Fitting a minibinder to a Bacillota DNA circulation protein

A binder at this site must satisfy several kinds of chemistry at once. The target, a DNA circulation N-terminal domain-containing protein from Bacillota, presents a strand edge with backbone groups free to hydrogen-bond, beside a helical surface where oily phenylalanines mix with charged lysines.

The target sequence is: MDKLKYKTFVWPHNPTVYKEEYLREPQYYKGDDGEYYFDAMGDEKLTITGTGAFFGDDAFTQFKKLAKLFQETTPGNLEHPVWGIRYCYLTGLEMTQEPKDNYVSYRFTFTGAQTNGVVPR

The starting design, an 81-residue minibinder, is: QVTLIFPRLKDGLIIPSMRVDGDDDDESEEEKKRRKKIAKEHYEFAIEFLEEQRKKNGNSSSILLSAKKSMKKQYKEALSQ

Computed backbone of the complex, before any changes:
């Protein structure tokens, strides 16, 4: 597969910018002695951002398919042809359309849903 | 240009917002007509989007009703330029 895919949506052209950010926030807990201890193994957050465009007469229709997925509150597989599969929520979405252009520009944000940093307790 | 964003609130509701930045001084009459058509398409989709959320979250959400009124105002502003 040479196309980015999220759930049922397949990008007709891959985003021109695709960025994965892995951030681990420090975790602190209060010990029995009342002091705070640093835990470097705290929650790990994956944020994936991308930008690109849909082209042609159906450009807005393509964006609407993606926006319908944004309403879903469930995670799904984000399948990247090079970076592999990430289990993610679609958490941000923006589009811009210029009157003089025949395309829709978009920006998306995915947030990782893997349990590596989200396991309860 | 016509921008449509989808902010997500803490309770999971998504409140679309349409912004029309119409300070393009070289806009032709044909481009102006296209901008209004684009704004109409975005408006219609945003209303559908809010209705789908209302059905999922219950009919009594005053936030979603207010969001529909705000979207209508944004659309009317886009038409008046």
């Amino acid at each position: 597969m040479d196309k980015l895919k999220y759930k049922t949506f397949v990008w007709p052209h891959n985003p021109t910018v695709y960025k994965e950010e892995y951030l681990r926030e420090p975790q602190y807990y209060k010990g029995d002695d009342g002091e705070y201890y640093f835990d470097a193994m705290g929650d790990e957050k994956l944020t994936i951002t991308g930008t690109g465009a849909f082209f042609g007469d159906d450009a807005f229709t393509q964006f609407k398919k993606l926006a319908k997925l944004f309403q879903e509150t469930t995670p799904g597989n984000l399948e990247h042809p090079v970076w592999g599969i990430r289990y993610c929520y679609l958490t941000g979405l923006e589009m811009t359309q210029e009157p003089k252009d025949n395309y829709v520009s978009y920006r998306f944000t995915f947030t990782g849903a893997q349990t590596n940093g989200v396991v309860p307790r | 240009q016509v921008t449509l964003i989808f902010p997500r609130l803490k309770d999971g509701l998504i409140i679309p917002s349409m912004r029309v930045d119409g300070d393009d001084d070289d806009e032709s009459e044909e481009e102006k007509k296209r901008r209004k058509k684009i704004a109409k398409e975005h408006y219609e989709f945003a209303i559908e989007f809010l209705e789908e959320q209302r059905k999922k979250n219950g009919n009594s959400s005053s936030i979603l009703l207010s969001a529909k009124k705000s979207m209508k105002k944004q659309y009317k502003e886009a038409l008046s330029q």

All structures and binding outcomes here are computed, and none is measured. Each step makes several mutations in the working design, the best binder so far. Mutated residues always belong to the binder, and the partners they touch belong to the target.

The first step makes Arg19→Tyr and Glu41→Trp. Arg19, on the binder's second strand, has no lasting target contact, while Glu41, on its first helix, rests against Phe60. The variant is predicted to bind far less strongly than the starting design, and is dropped. No reliable bound arrangement emerges. Tryptophan may be too bulky beside Phe60, though the tyrosine could also disturb the fold.

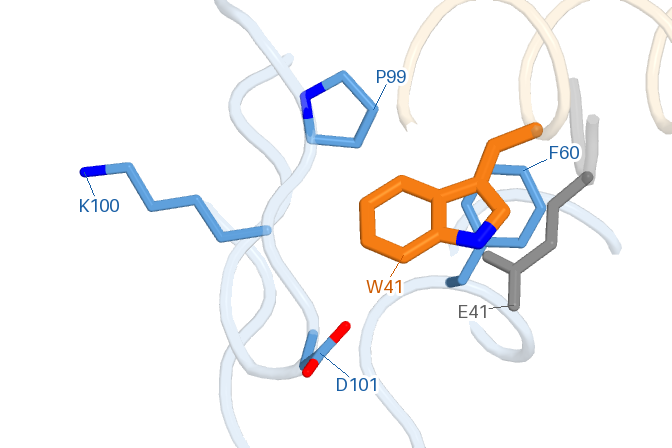
Glu41→Trp is shown near target Phe60 and Pro99, with the old side chain gray, the new one orange and target residues blue. Only one of the repeated predictions is pictured each time, with dashes for its possible hydrogen bonds; the text follows the consensus of the predictions, so the two can differ.

Next come Gln1→Gly, Lys40→Arg, His42→Leu and Phe45→His. Gln1 begins the first strand, touching Thr96 and Glu98. On the helix, Lys40 has no steady partner, His42 meets Phe60 and Met95 and hydrogen-bonds to Gln97, and Phe45 covers Phe60, Lys64 and Ala67. The prediction is that these mutations greatly weaken binding, so none is kept. The binder's placement becomes uncertain, plausibly because the smaller, more polar histidine covers that patch poorly.

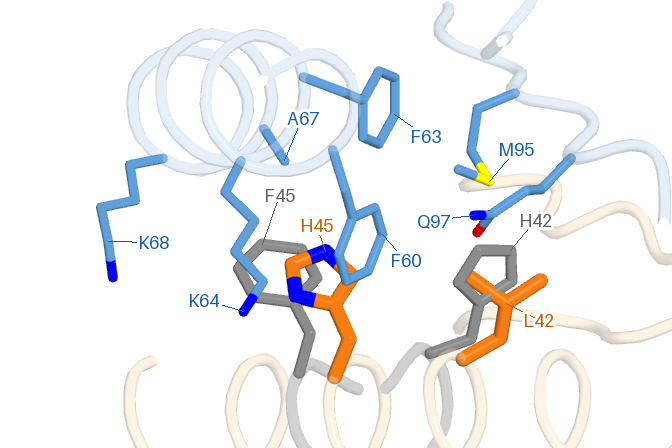
Phe45→His and His42→Leu are shown with target Phe60, Lys64, Ala67 and Met95.

Thr3→Ser and His42→Gln alter the residues that hydrogen-bond to Thr96 and Gln97 on the target strand. In silico, the pair should raise affinity, and it enters the working design. Ser3 keeps the bond to Thr96, and Gln42 retains the histidine's contacts with Phe60, Met95 and Gln97. These unchanged contacts do not explain the gain.

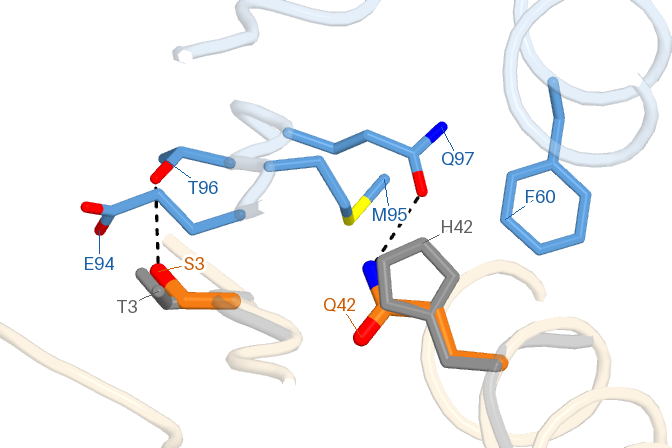
His42→Gln and Thr3→Ser are shown with target Phe60, Met95, Thr96 and Gln97.

Glu41→Ser and Phe45→Gln change residues a helical turn apart, both leaning on Phe60. In the model, they render the binder far less sticky toward the target, and are discarded. No convincing complex is found. A short serine and a polar glutamine probably bury less of the target's nonpolar surface.

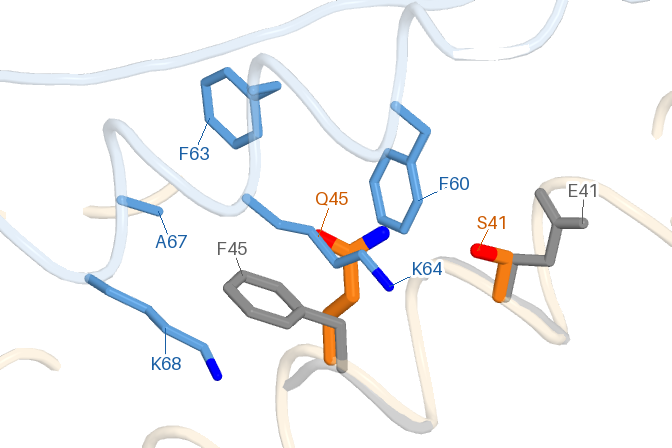
Phe45→Gln and Glu41→Ser are overlaid on the earlier pose near target Phe60, Lys64 and Ala67.

The following step combines Glu27→Lys, Gln42→Asn, Phe45→Ile and Glu52→Gln. Glu27, in a loop, grazes Pro99. Gln42 and Phe45 both meet Phe60, and Glu52, further along the helix, forms a salt bridge with Lys68 and a hydrogen bond with Gln71. The complex is predicted to form far less readily, so the working design stands. Without a dependable structure, the cause is unclear. Shorter side chains at 42 and 45 may fail to reach, and neutral Gln52 cannot form a salt bridge.

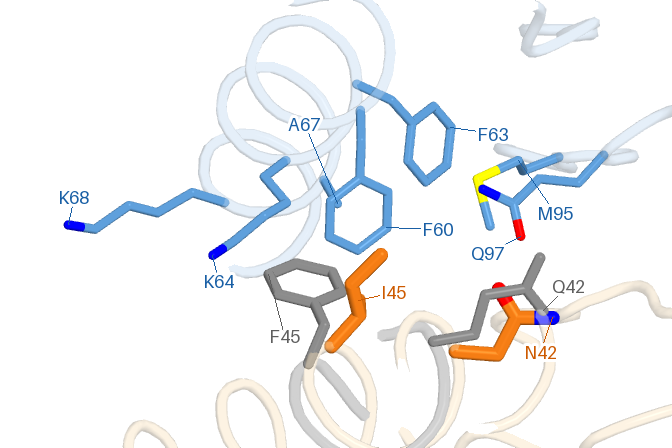
Phe45→Ile and Gln42→Asn are shown with target Phe60, Ala67, Met95 and Gln97.

Val2→Leu, Leu4→Tyr and Ile5→Lys change the first strand, alongside Arg35→Ile in the helix. Val2 and Leu4 pair their backbones with Gln97 and Met95, Ile5 brushes Leu93 and Glu94, and Arg35 lies against Pro99. The binder's modelled hold is far weaker, and the variant is set aside. It has no well-defined bound position. Larger side chains at 2 and 4 might keep the strands from pairing.

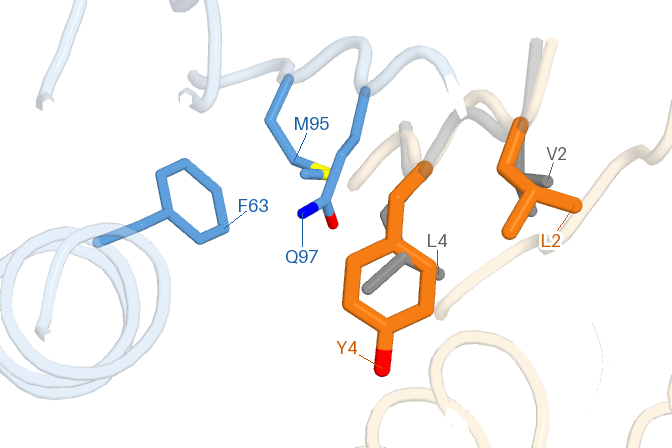
Leu4→Tyr and Val2→Leu are shown with target Phe63, Met95 and Gln97.

Another step makes Gln1→Gly, Arg34→Lys, Phe49→Met and Glu52→Asp. Gln1 touches Thr96 and Glu98. From the helix, Arg34 hydrogen-bonds to the target loop at Pro99, Asp101 and Asn102, Phe49 covers Ala67 and Gln71, and Glu52 engages Lys68 and Gln71. This variant is predicted to bind more strongly than the working design, and replaces it. Gly1 makes a backbone hydrogen bond to Glu98, Lys34 still reaches Pro99 and Asp101, and Asp52 keeps the salt bridge. Met49 rests on Gln71, which binder Ile14 now touches too. Preserving the charges and a nonpolar residue at 49 may let the surfaces settle together, but no single mutation can be credited.

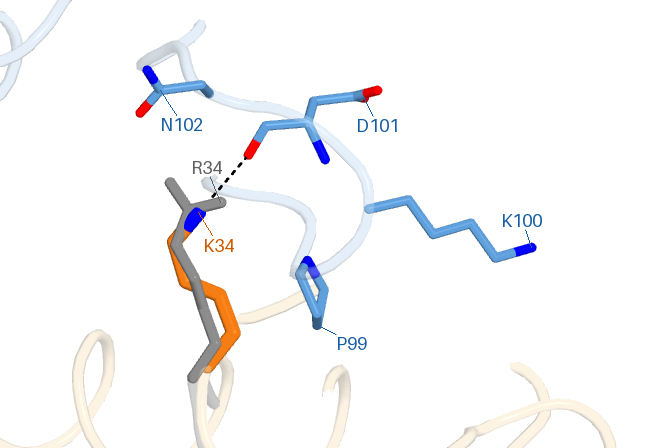
Arg34→Lys is shown with target Pro99, Lys100, Asp101 and Asn102.

Val2→Asn, Glu41→Val, Met49→Thr and Asp52→Leu replace the partners of Gln97, Phe60, Gln71 and Lys68, respectively. The expectation from modelling is that they weaken binding sharply, and they are dropped. The binder cannot be placed with confidence. Losing two acidic residues may matter on a surface bearing lysines, and valine and threonine, which branch near the backbone, tend to suit helices poorly.

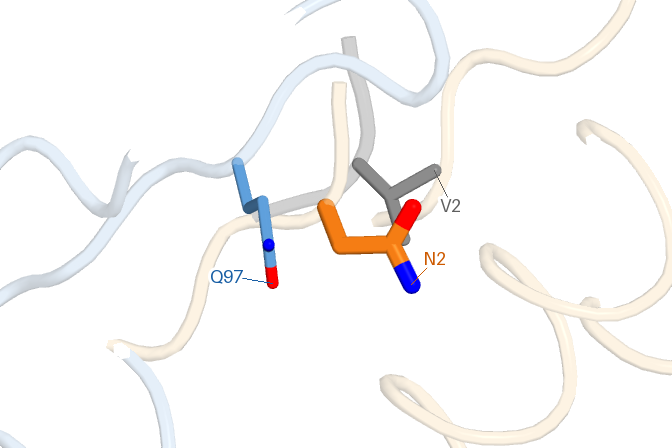
Val2→Asn is shown with target Gln97.

Now come Ser3→Tyr, Glu31→Trp, Ile38→Tyr and Met49→Gln. Ser3 hydrogen-bonds to Thr96, while the helix residues Glu31, Ile38 and Met49 touch Lys100, Gln97 and Gln71. In silico, this set should lower affinity greatly, so it is not kept. No trustworthy pose results, perhaps because three new aromatic side chains crowd the target's strand and loop.

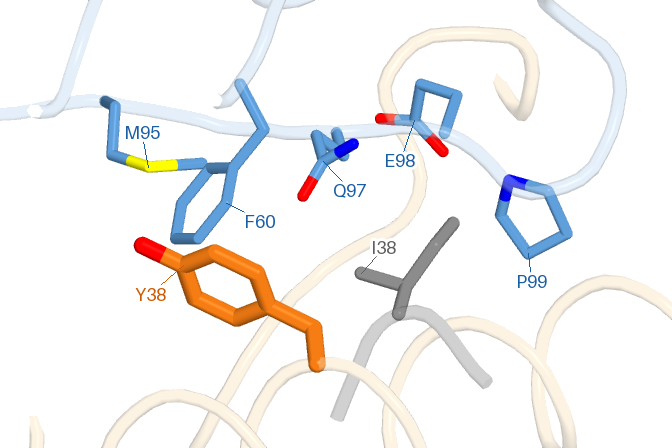
Ile38→Tyr is overlaid on the earlier pose near target Met95, Gln97 and Pro99.

Leu4→Tyr is then paired with Met49→Ile. Leu4 meets Met95 through both backbone and side chain, and Met49 lies on Gln71. The pair renders the modelled binder much less sticky, and is rejected. Tyr4 keeps the backbone pairing and reaches Phe63, and Ile49 still touches Gln71, adding a backbone hydrogen bond. However, binder Ser3 and Gln42 lose their bonds to Thr96 and Gln97. The larger ring may strain the fit, so added contacts need not mean a better design.

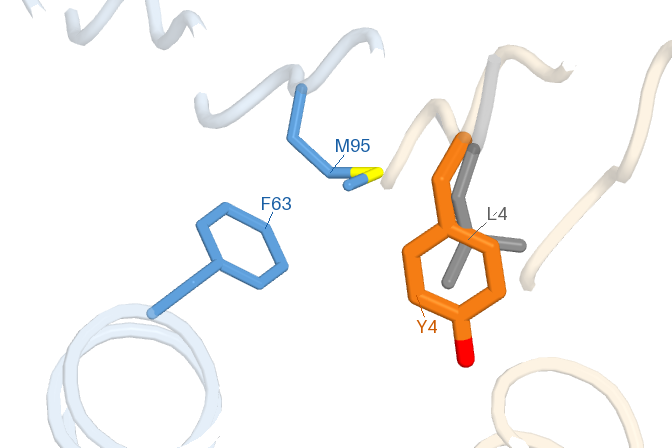
Leu4→Tyr is shown with target Phe63 and Met95.

The next mutations are Val2→Gln, Ser3→Ile, Arg8→Phe and Arg35→Leu. Val2 and Ser3 hydrogen-bond to the target strand, and Arg35 touches Pro99. Arg8, on the first strand, lies against Phe70 and bonds to its backbone. The complex is expected to form far less readily, and the working design stays. Leu35 still meets Pro99, but Gln2 shifts to Glu98, Ile3 only skims Gln97, and Phe8 has no stable partner. Binder Leu4 also loses its backbone bond to Met95, suggesting that the strand has slipped out of alignment.

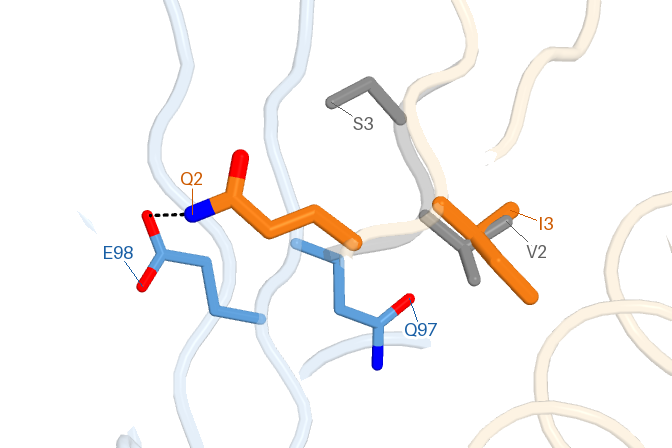
Val2→Gln and Ser3→Ile are shown with target Gln97 and Glu98, the old binder overlaid on the new pose.

Ile14→Gln and Arg35→Lys follow. Ile14, on the second strand, sits against Phe70 and Gln71, and Arg35 against Pro99. The predicted hold is weaker, so neither is carried forward. Both new residues keep those contacts, and Gln14 gains a hydrogen bond to the Phe70 backbone, while binder Arg8 loses its own. The variant may merely exchange one bond for another while placing a polar group against an oily ring.

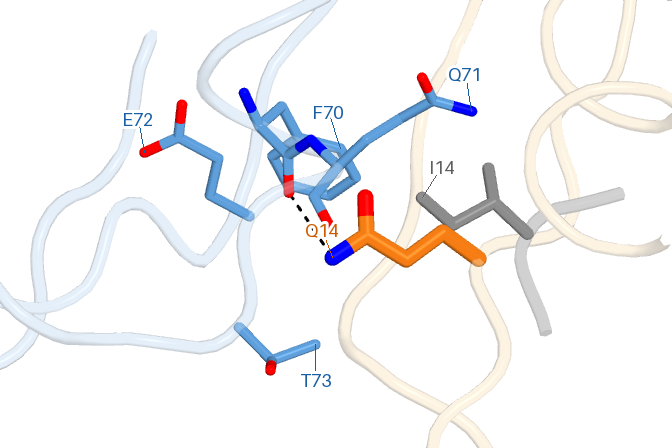
Ile14→Gln is shown with target Phe70, Gln71, Glu72 and Thr73.

Leu4→Asp, Arg8→Val, Ile14→Leu and Arg35→Gln come together. Leu4 touches Met95, Arg8 and Ile14 share Phe70, and Arg35 meets Pro99. The variant is computed to bind far less strongly than the working design, and is discarded. Its position on the target is unresolved. Burying a charge beside Met95 is probably costly, and valine cannot supply arginine's side-chain hydrogen bonds.

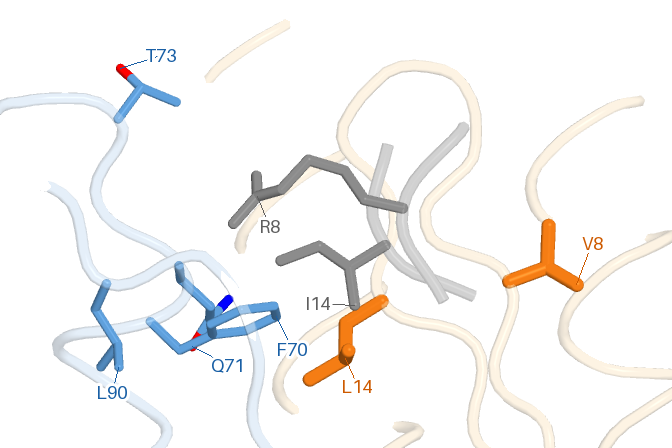
Ile14→Leu and Arg8→Val are overlaid on the earlier pose near target Phe70, Gln71 and Leu90.

A further step makes Pro7→Thr and Met18→Gln in the strands, with Glu41→Asp and Ile47→Leu in the helix. Only Glu41 has a steady partner, Phe60. The prediction is that binding strengthens, and all four join the working design. Asp41 stays on Phe60, Thr7 lightly touches Phe70 and Thr91, and Gln18 and Leu47 make no lasting contact. Binder Arg8 gains bonds to the backbones of Glu72 and Leu90, and binder Glu31 reaches Pro99. Meanwhile, binder Phe6 stops packing against Leu93, and Gln42 releases Phe60 and Gln97. Removing the rigid proline may help position its neighbour Arg8, although that mutation is never tested alone.

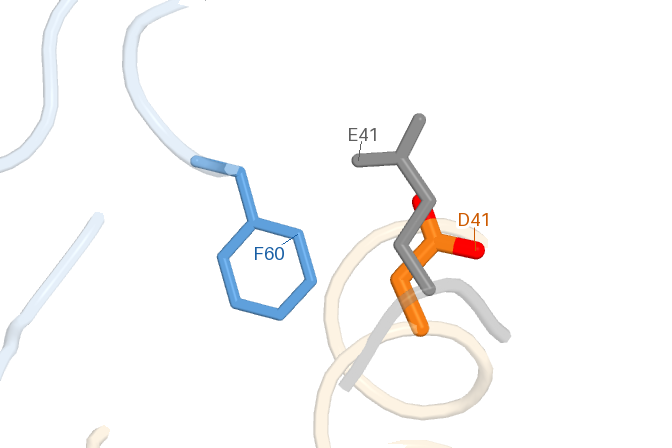
Glu41→Asp is shown with target Phe60.

Glu31→Pro, Ile38→Asp, Gln42→Phe and Glu48→Lys all fall in the helix. Glu31 touches Pro99 and Lys100, Ile38 meets Gln97, Gln42 meets Met95, and Glu48 forms a salt bridge with Lys68. In silico, these mutations should lower affinity steeply, and they are dropped. No clear binding mode appears. Proline can disrupt a helix and Lys48 would be expected to repel target Lys68, so several causes are plausible.

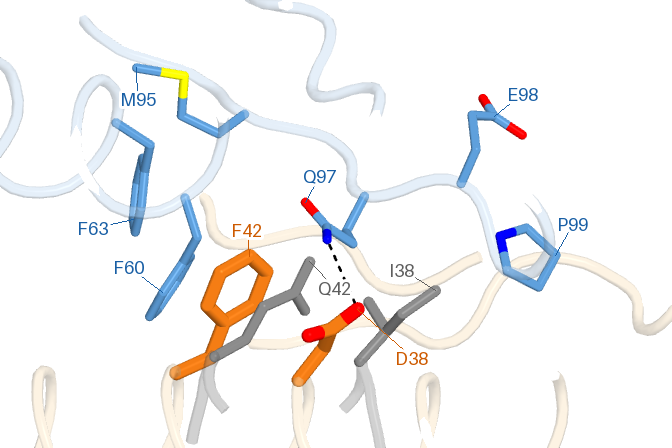
Gln42→Phe and Ile38→Asp are shown with target Phe60, Met95 and Gln97.

Gly1→Tyr, Ile38→Arg, Gln42→Trp and Met49→Gln make up the next step. Gly1 bonds to Glu98, Ile38 and Gln42 face Gln97 and Met95, and Met49 now touches Ala67 as well as Gln71. In the model, the mutations leave the binder far less sticky, and none is kept. The complex has no reliable geometry, possibly because arginine and tryptophan are too large for the space against the target strand.

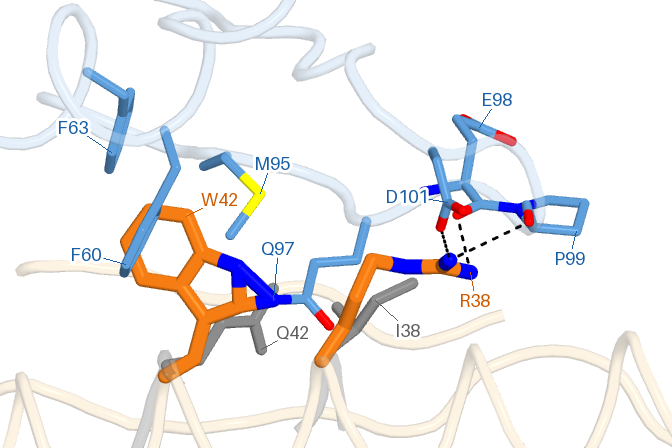
Ile38→Arg and Gln42→Trp are shown with target Phe60, Met95, Gln97 and Pro99.

The best design overall carries Gln1→Gly, Thr3→Ser, Pro7→Thr, Met18→Gln, Arg34→Lys, Glu41→Asp, His42→Gln, Ile47→Leu, Phe49→Met and Glu52→Asp. It is predicted to bind far better than the start, with a confidently modelled interface.

Its sequence is: GVSLIFTRLKDGLIIPSQRVDGDDDDESEEEKKKRKKIAKDQYEFALEMLEDQRKKNGNSSSILLSAKKSMKKQYKEALSQ

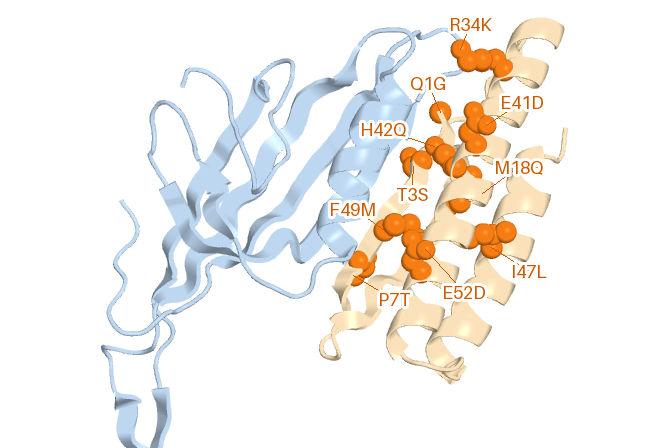
The final complex is shown with the target pale blue, the binder pale orange and side chains that differ from the start as orange spheres.

Because the mutations come in groups, preferences at single positions remain inferences. The predictions favor a binder strand that pairs Val2, Leu4 and Phe6 with the backbones of target Gln97, Met95 and Leu93, with a small hydroxyl side chain at 3 for Thr96. Around target Phe70, they favor nonpolar Phe6 and Ile14, plus Arg8 to hydrogen-bond with the nearby backbone.

Along the binder helix, they favor Phe45 over target Phe60 and Ala67, moderately sized Ile38 and Gln42 against the target strand, and flexible, nonpolar Met49 beside Gln71. Acidic residues suit 41, as well as 48 and 52 opposite Lys68, while the long side chains of Glu31, Lys34 and Arg35 rest against Pro99. The changes to avoid, by these predictions, are extra bulk at 2 to 4, 38, 41 or 42, a charge at 4 or 38, and the loss of Arg8, Phe45 or the acids facing Lys68.